# Fitting an antibody to a PPC domain-containing protein

How can an antibody grip a surface that mixes aromatic rings, polar amides and charges of both signs? It must cover greasy patches while replacing the hydrogen bonds that displaced water once supplied. The target here is a PPC domain-containing protein from Clostridium perfringens, and the binder is an antibody Fv. Every complex is a computer model, and every binding outcome is a prediction drawn from those models.

Target: MEIIECLYSIDIQNPSDLNIVVENLDNIKMNWLLYSADDLSNYVDYANVGGNKLSNTCKLNPGKYYLCVYQFENSGTGNYTVNLQNK

Starting binder: VH: EVQLVQSGAEVKKPGDSLKISCKGSGYTFTDYWIGWVRQKPGKGLEWMGIISPYDSDTRYSPSSLGQVSISVDKSISTAYLQWSSLKASDTAMYYCARSREGTSSTKINGILAYWGQGTLVTVSS VL: QSVLTQPPSVSAAPGQKVTISCSGSNSNIGQLRASWYQQLPETAPKLLIYENDKRASGIPDRFSGSKSGTSATLGITGLQTGDEADYYCGTWEVRRDYGVFGTGTKVTVL

The two are predicted to dock like this:
Amino acid sequence: MEIIECLYSIDIQNPSDLNIVVENLDNIKMNWLLYSADDLSNYVDYANVGGNKLSNTCKLNPGKYYLCVYQFENSGTGNYTVNLQNK
Amino acid sequence: EVQLVQSGAEVKKPGDSLKISCKGSGYTFTDYWIGWVRQKPGKGLEWMGIISPYDSDTRYSPSSLGQVSISVDKSISTAYLQWSSLKASDTAMYYCARSREGTSSTKINGILAYWGQGTLVTVSS
Amino acid sequence: QSVLTQPPSVSAAPGQKVTISCSGSNSNIGQLRASWYQQLPETAPKLLIYENDKRASGIPDRFSGSKSGTSATLGITGLQTGDEADYYCGTWEVRRDYGVFGTGTKVTVL
Repeated sequence: MEIIECLYSIDIQNPSDLNIVVENLDNIKMNWLLYSADDLSNYVDYANVGGNKLSNTCKLNPGKYYLCVYQFENSGTGNYTVNLQNK
Repeated sequence: EVQLVQSGAEVKKPGDSLKISCKGSGYTFTDYWIGWVRQKPGKGLEWMGIISPYDSDTRYSPSSLGQVSISVDKSISTAYLQWSSLKASDTAMYYCARSREGTSSTKINGILAYWGQGTLVTVSS
Repeated sequence: QSVLTQPPSVSAAPGQKVTISCSGSNSNIGQLRASWYQQLPETAPKLLIYENDKRASGIPDRFSGSKSGTSATLGITGLQTGDEADYYCGTWEVRRDYGVFGTGTKVTVL
């Protein structure tokens, strides 16, 4: 079972290289997935390797996106930060 | 040439412990993940788990979690699959395989590019 | 829990084309990104296709892959007796962070 704690809405107005960093503050198992709002059945990108700091730079076309952070049930829940930066 | 060479066939009884090995050569061992895949007699492939030899980051399938242990000894470029108490249902061919994706990637995607020859484990009374 | 379903078997005469489907059982888990493996009799599996449509090194172009939604397809053209094998799709279940193989398909050359 997975726990979804946050969904961030991201608006991209121009083709962008967006750096997404999710930092795990409580040392629990998590990953993140990025979805296009046009197709919520299909993730655009993700990060699942990096220990307490899950980072990836996503090449994004203009549009609306949702960032979902997944926390795994057997690790419990915990705090994290989300940082978004244009590259 | 990338090679994964597995330890030889095993004949065991229920309750025995077992550790089988997979030695990688022809590449930098810590640069790629090692996965384990089981195939019971007459059945399909079943993904068991994967380990990074770089930092021992390990992921298990739900059916393997708590049932087996995956480990590495990077000083001898070797991955292991280990049971503390074998069951007859553990009778299977066990393959190790090396990922296509490197351990420096932000993603693991489970693509298994190079495969060992397999280790047959037979558990019977 | 994710399941990748394949037909149990397909067959065709030499020189013909076969296709093998691979479909997920849960429509809400995102895009299938499939790999395909060939297992010849009594041998270890071999990677054929990765990321839905990219051929692994040394794989002839008569093997091809494609994807539509949560379904992937392996195509084999110019079928040869040496293609008689079991074929498995595989994917990474990103949300649950583990690998999954399909149920397998036996290809028979008539």

Numbering runs sequentially along each chain. Binder residues are marked heavy-chain or light-chain, and all others belong to the target. Each variant is compared with the parent sequence, the best design so far.

## Heavy-chain K107G + light-chain R95K

What happens when both basic side chains are altered? The pair is expected to reduce affinity, though with some doubt. In CDR-H3, heavy-chain K107 forms a salt bridge with D45 and packs against Y46, whereas glycine only grazes the surface. In CDR-L3, lysine at light-chain 95 still rests on Y70 but loses arginine's hydrogen bonds to Y35 and Y70. Either loss could matter.

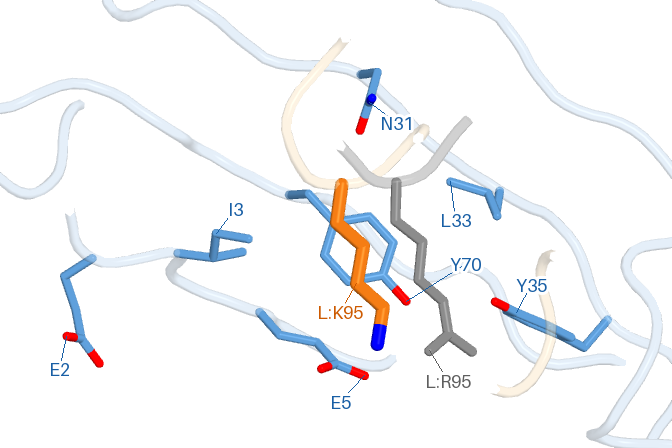
Light-chain R95K near Y35 and Y70, with the old side chain gray, the new one orange and target residues blue. Throughout, dashed lines are the polar contacts of just the one model drawn; a bond that most other predictions lack is treated as absent in the text.

## Light-chain D97F

How does an aromatic ring fare at this CDR-L3 position? It is expected to reduce affinity sharply. Aspartate hydrogen-bonds to N48 and touches F72, while phenylalanine lies against both without the bond. Despite new contacts from its neighbors, the ring may be too bulky for this partly polar spot.

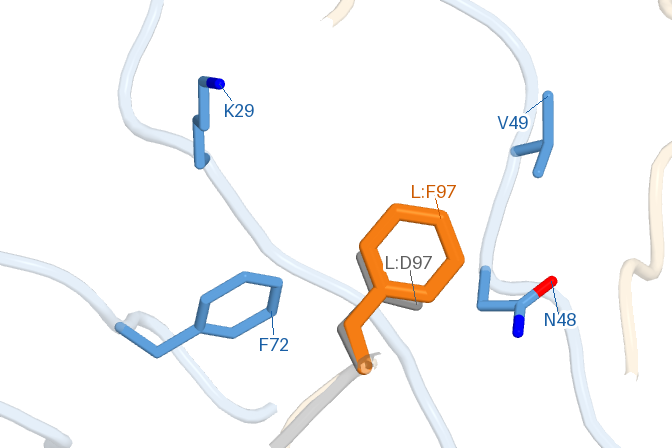
Light-chain D97F beside N48 and F72.

## Heavy-chain T106I + light-chain D97S

What follows from pairing isoleucine with serine? Together they are expected to enhance affinity. Isoleucine keeps the CDR-H3 backbone bonds to N48 and V49 and adds packing against N56. Serine stays against F72 but gives up the N48 bond, while light-chain R95 gains a backbone bond to N31. Added packing may help, though neither mutation can be credited alone. Both enter the parent sequence.

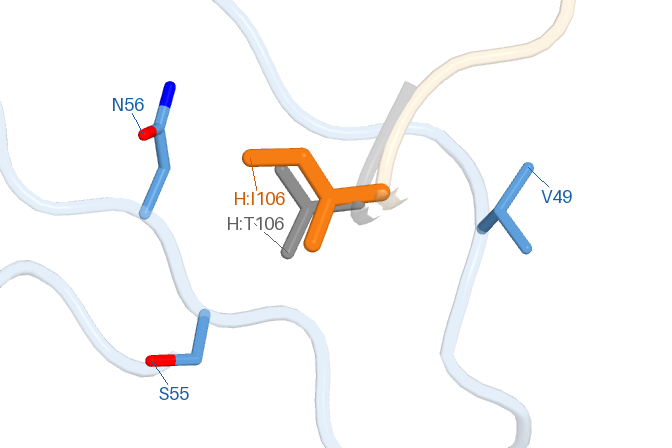
Heavy-chain T106I near V49, S55 and N56.

## Light-chain V94R

Does arginine suit this CDR-L3 site? A large drop in affinity is predicted. Valine nestles among L33, Y43 and Y46, with its backbone bonded to N31. Arginine instead leans on N31 and Y70, the antibody shifts, and heavy-chain contacts with F72 and E73 disappear. The hydrophobic patch probably accommodates a charge poorly.

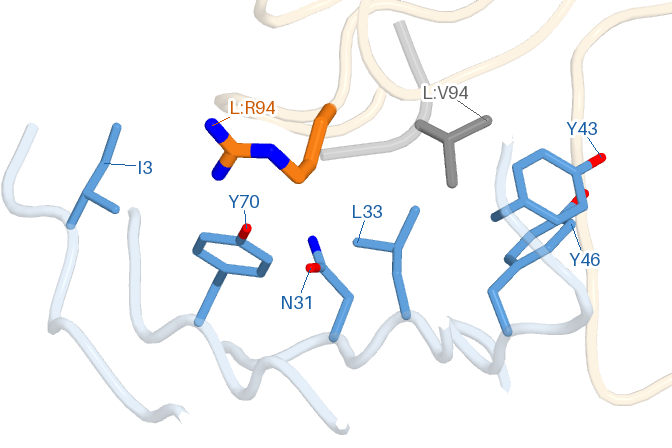
Light-chain V94R among N31, L33, Y43, Y46 and Y70.

## Light-chain G30D

What does adding a side chain here do to CDR-L1? It is expected to enhance affinity. Glycine offers a backbone bond to S41. Aspartate trades this for a hydrogen bond to Y35 and packing against Y35 and Y43, plausibly helpful because a carboxylate pairs well with a tyrosine hydroxyl. The mutation is carried forward.

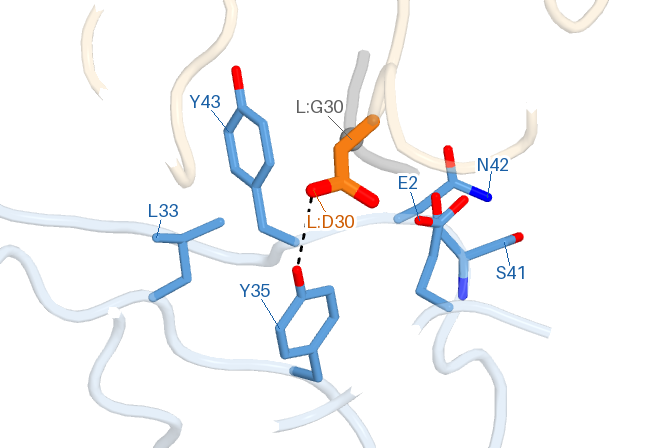
Light-chain G30D near Y35, S41 and Y43.

## Light-chain S27D + S97N

How much do these polar swaps matter? Predicted affinity stays about level. Light-chain 27 has no lasting target contact in either form. At light-chain 97, asparagine replaces serine's hydrogen bond to N31, present in the current parent, with one to N48, and still touches F72. The exchange may be roughly even, and the parent stands.

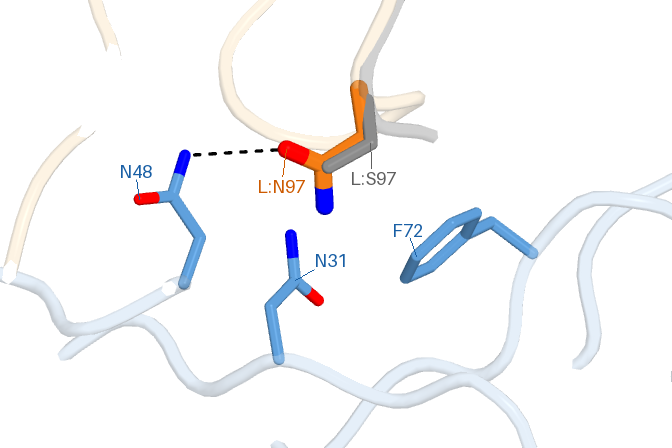
Light-chain S97N beside N31, N48 and F72.

## Heavy-chain I106V

What is one methylene group worth? Affinity is expected to remain essentially unchanged. Valine preserves both the backbone bonds to N48 and V49 and the packing against N56, so either branched hydrophobic residue seems adequate. Isoleucine stays.

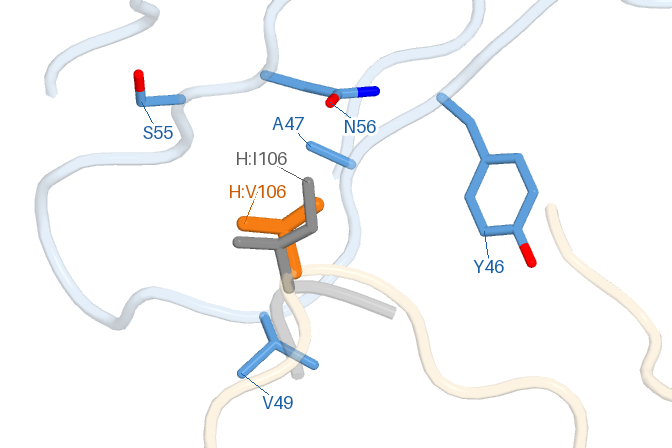
Heavy-chain I106V near V49 and N56.

## Heavy-chain S105K + light-chain D30N

What comes of adding a positive charge and removing a negative one? Little change in affinity is predicted. Heavy-chain 105 only brushes V49 as either residue. Asparagine at light-chain 30 loses aspartate's contacts with Y35 and Y43, merely skimming S41 and N42. The contacts do not explain why this costs so little, but they caution against calling the aspartate essential. Neither mutation is kept.

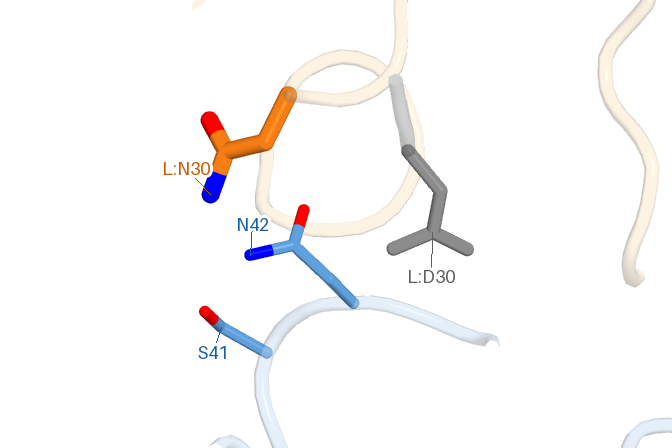
Light-chain D30N near S41 and N42, with the old binder overlaid on the new pose.

## Heavy-chain R59Y

How does tyrosine compare with arginine in CDR-H2? It is expected to reduce affinity greatly. Arginine hydrogen-bonds to the N48 backbone and lies against F72. Tyrosine packs against K29, V49 and F72 but loses that bond, and heavy-chain Y60 no longer packs on E73. Even with a new salt bridge from heavy-chain D57 to K29, broader packing apparently cannot replace arginine's polar anchor.

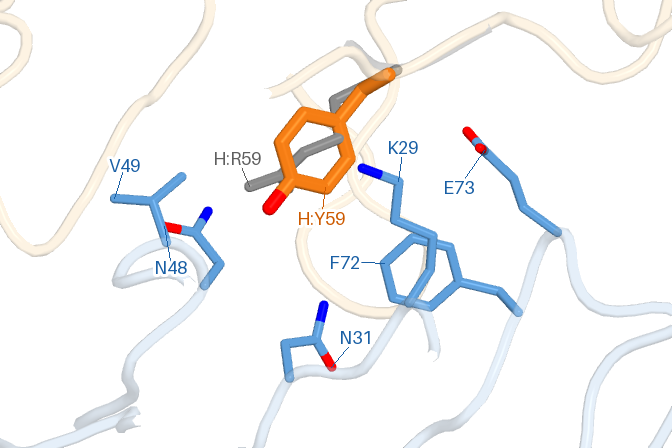
Heavy-chain R59Y among K29, N48, V49 and F72.

## Light-chain V94M

What about a longer, uncharged side chain here? Methionine is expected to enhance affinity. It retains contact with Y43 and Y46 while giving up valine's L33 contact and backbone bond to N31, and light-chain Q31 gains a backbone bond to S41. Its flexible, sulfur-containing chain may fit the tyrosine rings better, although the contacts alone do not establish this. It joins the parent sequence.

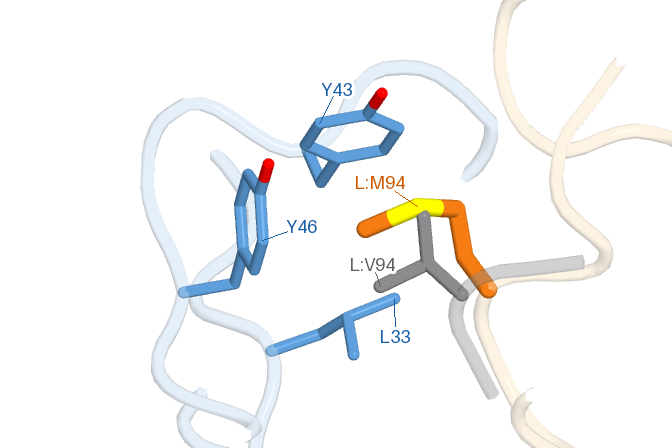
Light-chain V94M beside L33, Y43 and Y46.

## Heavy-chain K107R

Are the two basic residues interchangeable here? Arginine is expected to reduce affinity. It keeps lysine's salt bridge with D45 and packing on Y46, and even adds a bond to the Y46 backbone. These contacts leave the decline unexplained, though the broader guanidinium group may fit less comfortably.

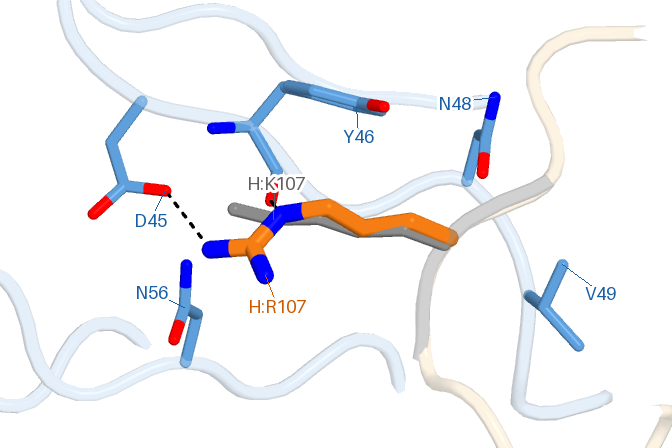
Heavy-chain K107R beside D45 and Y46.

## Heavy-chain K107A + light-chain D30G

What if both side chains are trimmed? Predicted affinity falls steeply. The mutations remove the groups that reach D45 and Y46 from the heavy chain and Y35 and Y43 from the light chain. The model finds no reliable binding arrangement, so the new contacts are unknown and the blame cannot be divided.

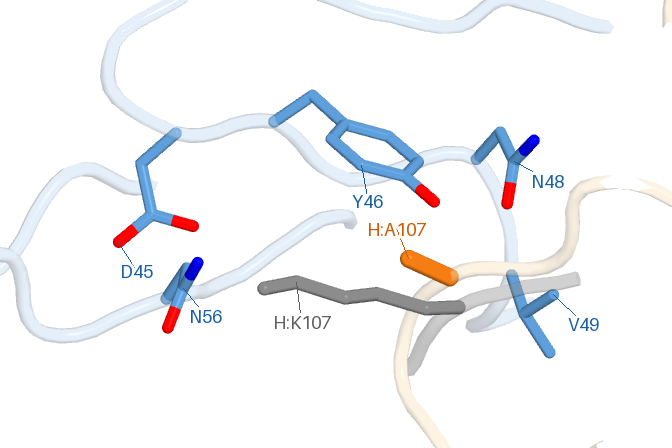
Heavy-chain K107A, with D45 and Y46 among the target residues shown.

## Light-chain R95Y

How does a ring fare among the target's tyrosines? This mutation is expected to reduce affinity. Arginine bonds to Y35 and, through its backbone, to N31, while resting on Y70. Tyrosine keeps only the Y70 packing, suggesting that the hydrogen bonds matter too.

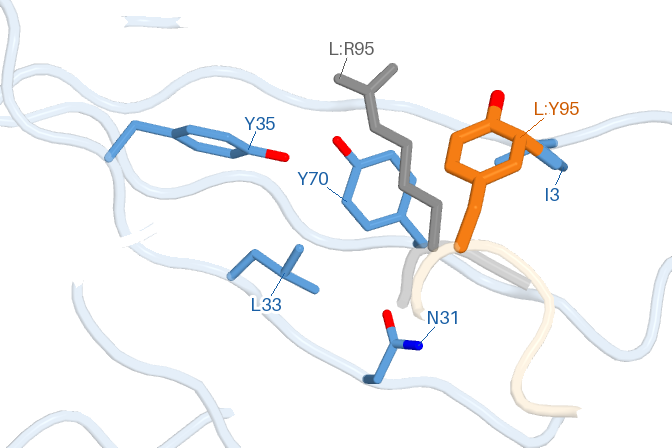
Light-chain R95Y near N31, Y35 and Y70.

## Light-chain R95S

And a small polar residue in the same place? The model predicts much lower affinity. Serine also touches Y70 without bonding to N31 or Y35, and heavy-chain R59 and Y60 lose their hold on F72 and E73. The effect seems to spread across the interface.

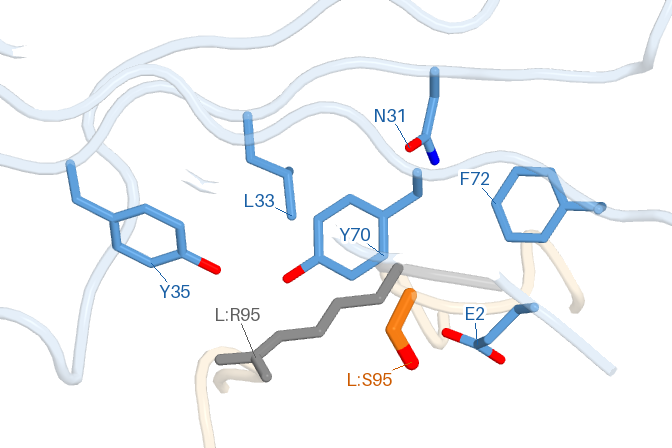
Light-chain R95S near N31, Y35 and Y70.

## Heavy-chain K107L

What does a purely hydrophobic side chain offer here? Leucine is expected to reduce affinity. It packs against Y46 as lysine does but cannot pair with D45, and light-chain bonds to Y35 and S41 also lapse. Charge probably contributes, although the arginine variant suggests it is not sufficient.

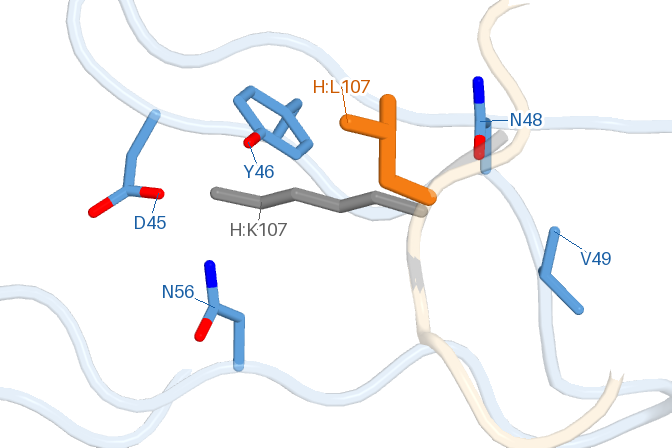
Heavy-chain K107L beside D45 and Y46.

## Heavy-chain T58D + light-chain R95G

How do an added acid and a removed side chain balance? The combination is expected to reduce affinity. In CDR-H2, aspartate turns threonine's side-chain hydrogen bond with K29 into a salt bridge but sits near the like-charged E73. Glycine at light-chain 95 loses Y35 and Y70 while keeping the backbone bond to N31. That bond might explain why the decline is milder than with serine, but the two mutations cannot be separated.

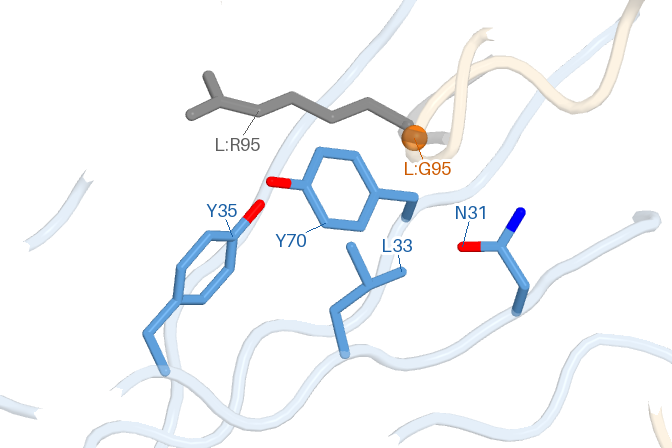
Light-chain R95G near N31, Y35 and Y70.

## Heavy-chain I106G + K107R

What happens with glycine next to arginine in CDR-H3? Lower affinity is predicted. Glycine keeps the backbone bonds to N48 and V49 but loses isoleucine's packing on N56. Arginine holds D45 and Y46 and adds a hydrogen bond to N56. Since arginine alone is already unfavorable, glycine's share is unclear.

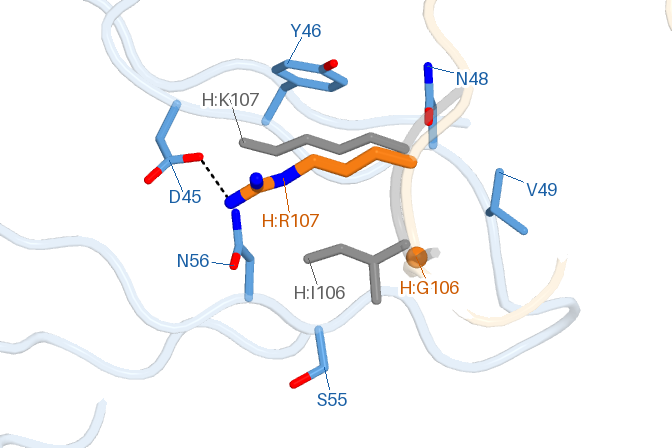
Heavy-chain I106G + K107R near D45, Y46, V49 and N56.

## The resulting design

The best design carries heavy-chain T106I and light-chain G30D + V94M + D97S. Its modeled interface is confident, and it is expected to bind far more strongly than the starting antibody.

Final sequence: VH: EVQLVQSGAEVKKPGDSLKISCKGSGYTFTDYWIGWVRQKPGKGLEWMGIISPYDSDTRYSPSSLGQVSISVDKSISTAYLQWSSLKASDTAMYYCARSREGTSSIKINGILAYWGQGTLVTVSS VL: QSVLTQPPSVSAAPGQKVTISCSGSNSNIDQLRASWYQQLPETAPKLLIYENDKRASGIPDRFSGSKSGTSATLGITGLQTGDEADYYCGTWEMRRSYGVFGTGTKVTVL

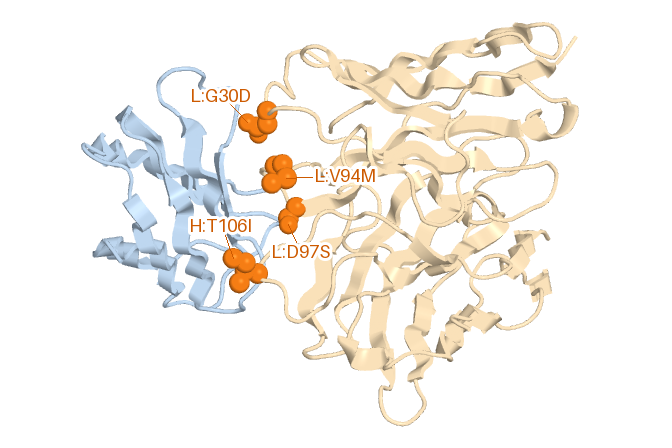
The final complex, with the target pale blue, the binder pale orange and side chains that differ from the start as orange spheres.

## What this target wants

The predictions favor a CDR-H3 backbone bonded to N48 and V49, with isoleucine or valine at heavy-chain 106 against N56 and lysine at heavy-chain 107 reaching D45 and Y46. They favor arginine at heavy-chain 59 for the N48 backbone and F72, and at light-chain 95 for Y35 and Y70.

Around Y43 and Y46, they prefer an uncharged, hydrophobic residue at light-chain 94, with methionine the best tried. Aspartate at light-chain 30 improves on glycine, though asparagine may also serve. Light-chain 97 appears to suit a small polar residue beside F72.

The models argue against arginine at light-chain 94, phenylalanine at light-chain 97, and replacing the anchoring basic residues, whether with rings, short side chains or even arginine for lysine. At this site, extra contacts do not reliably mean higher predicted affinity.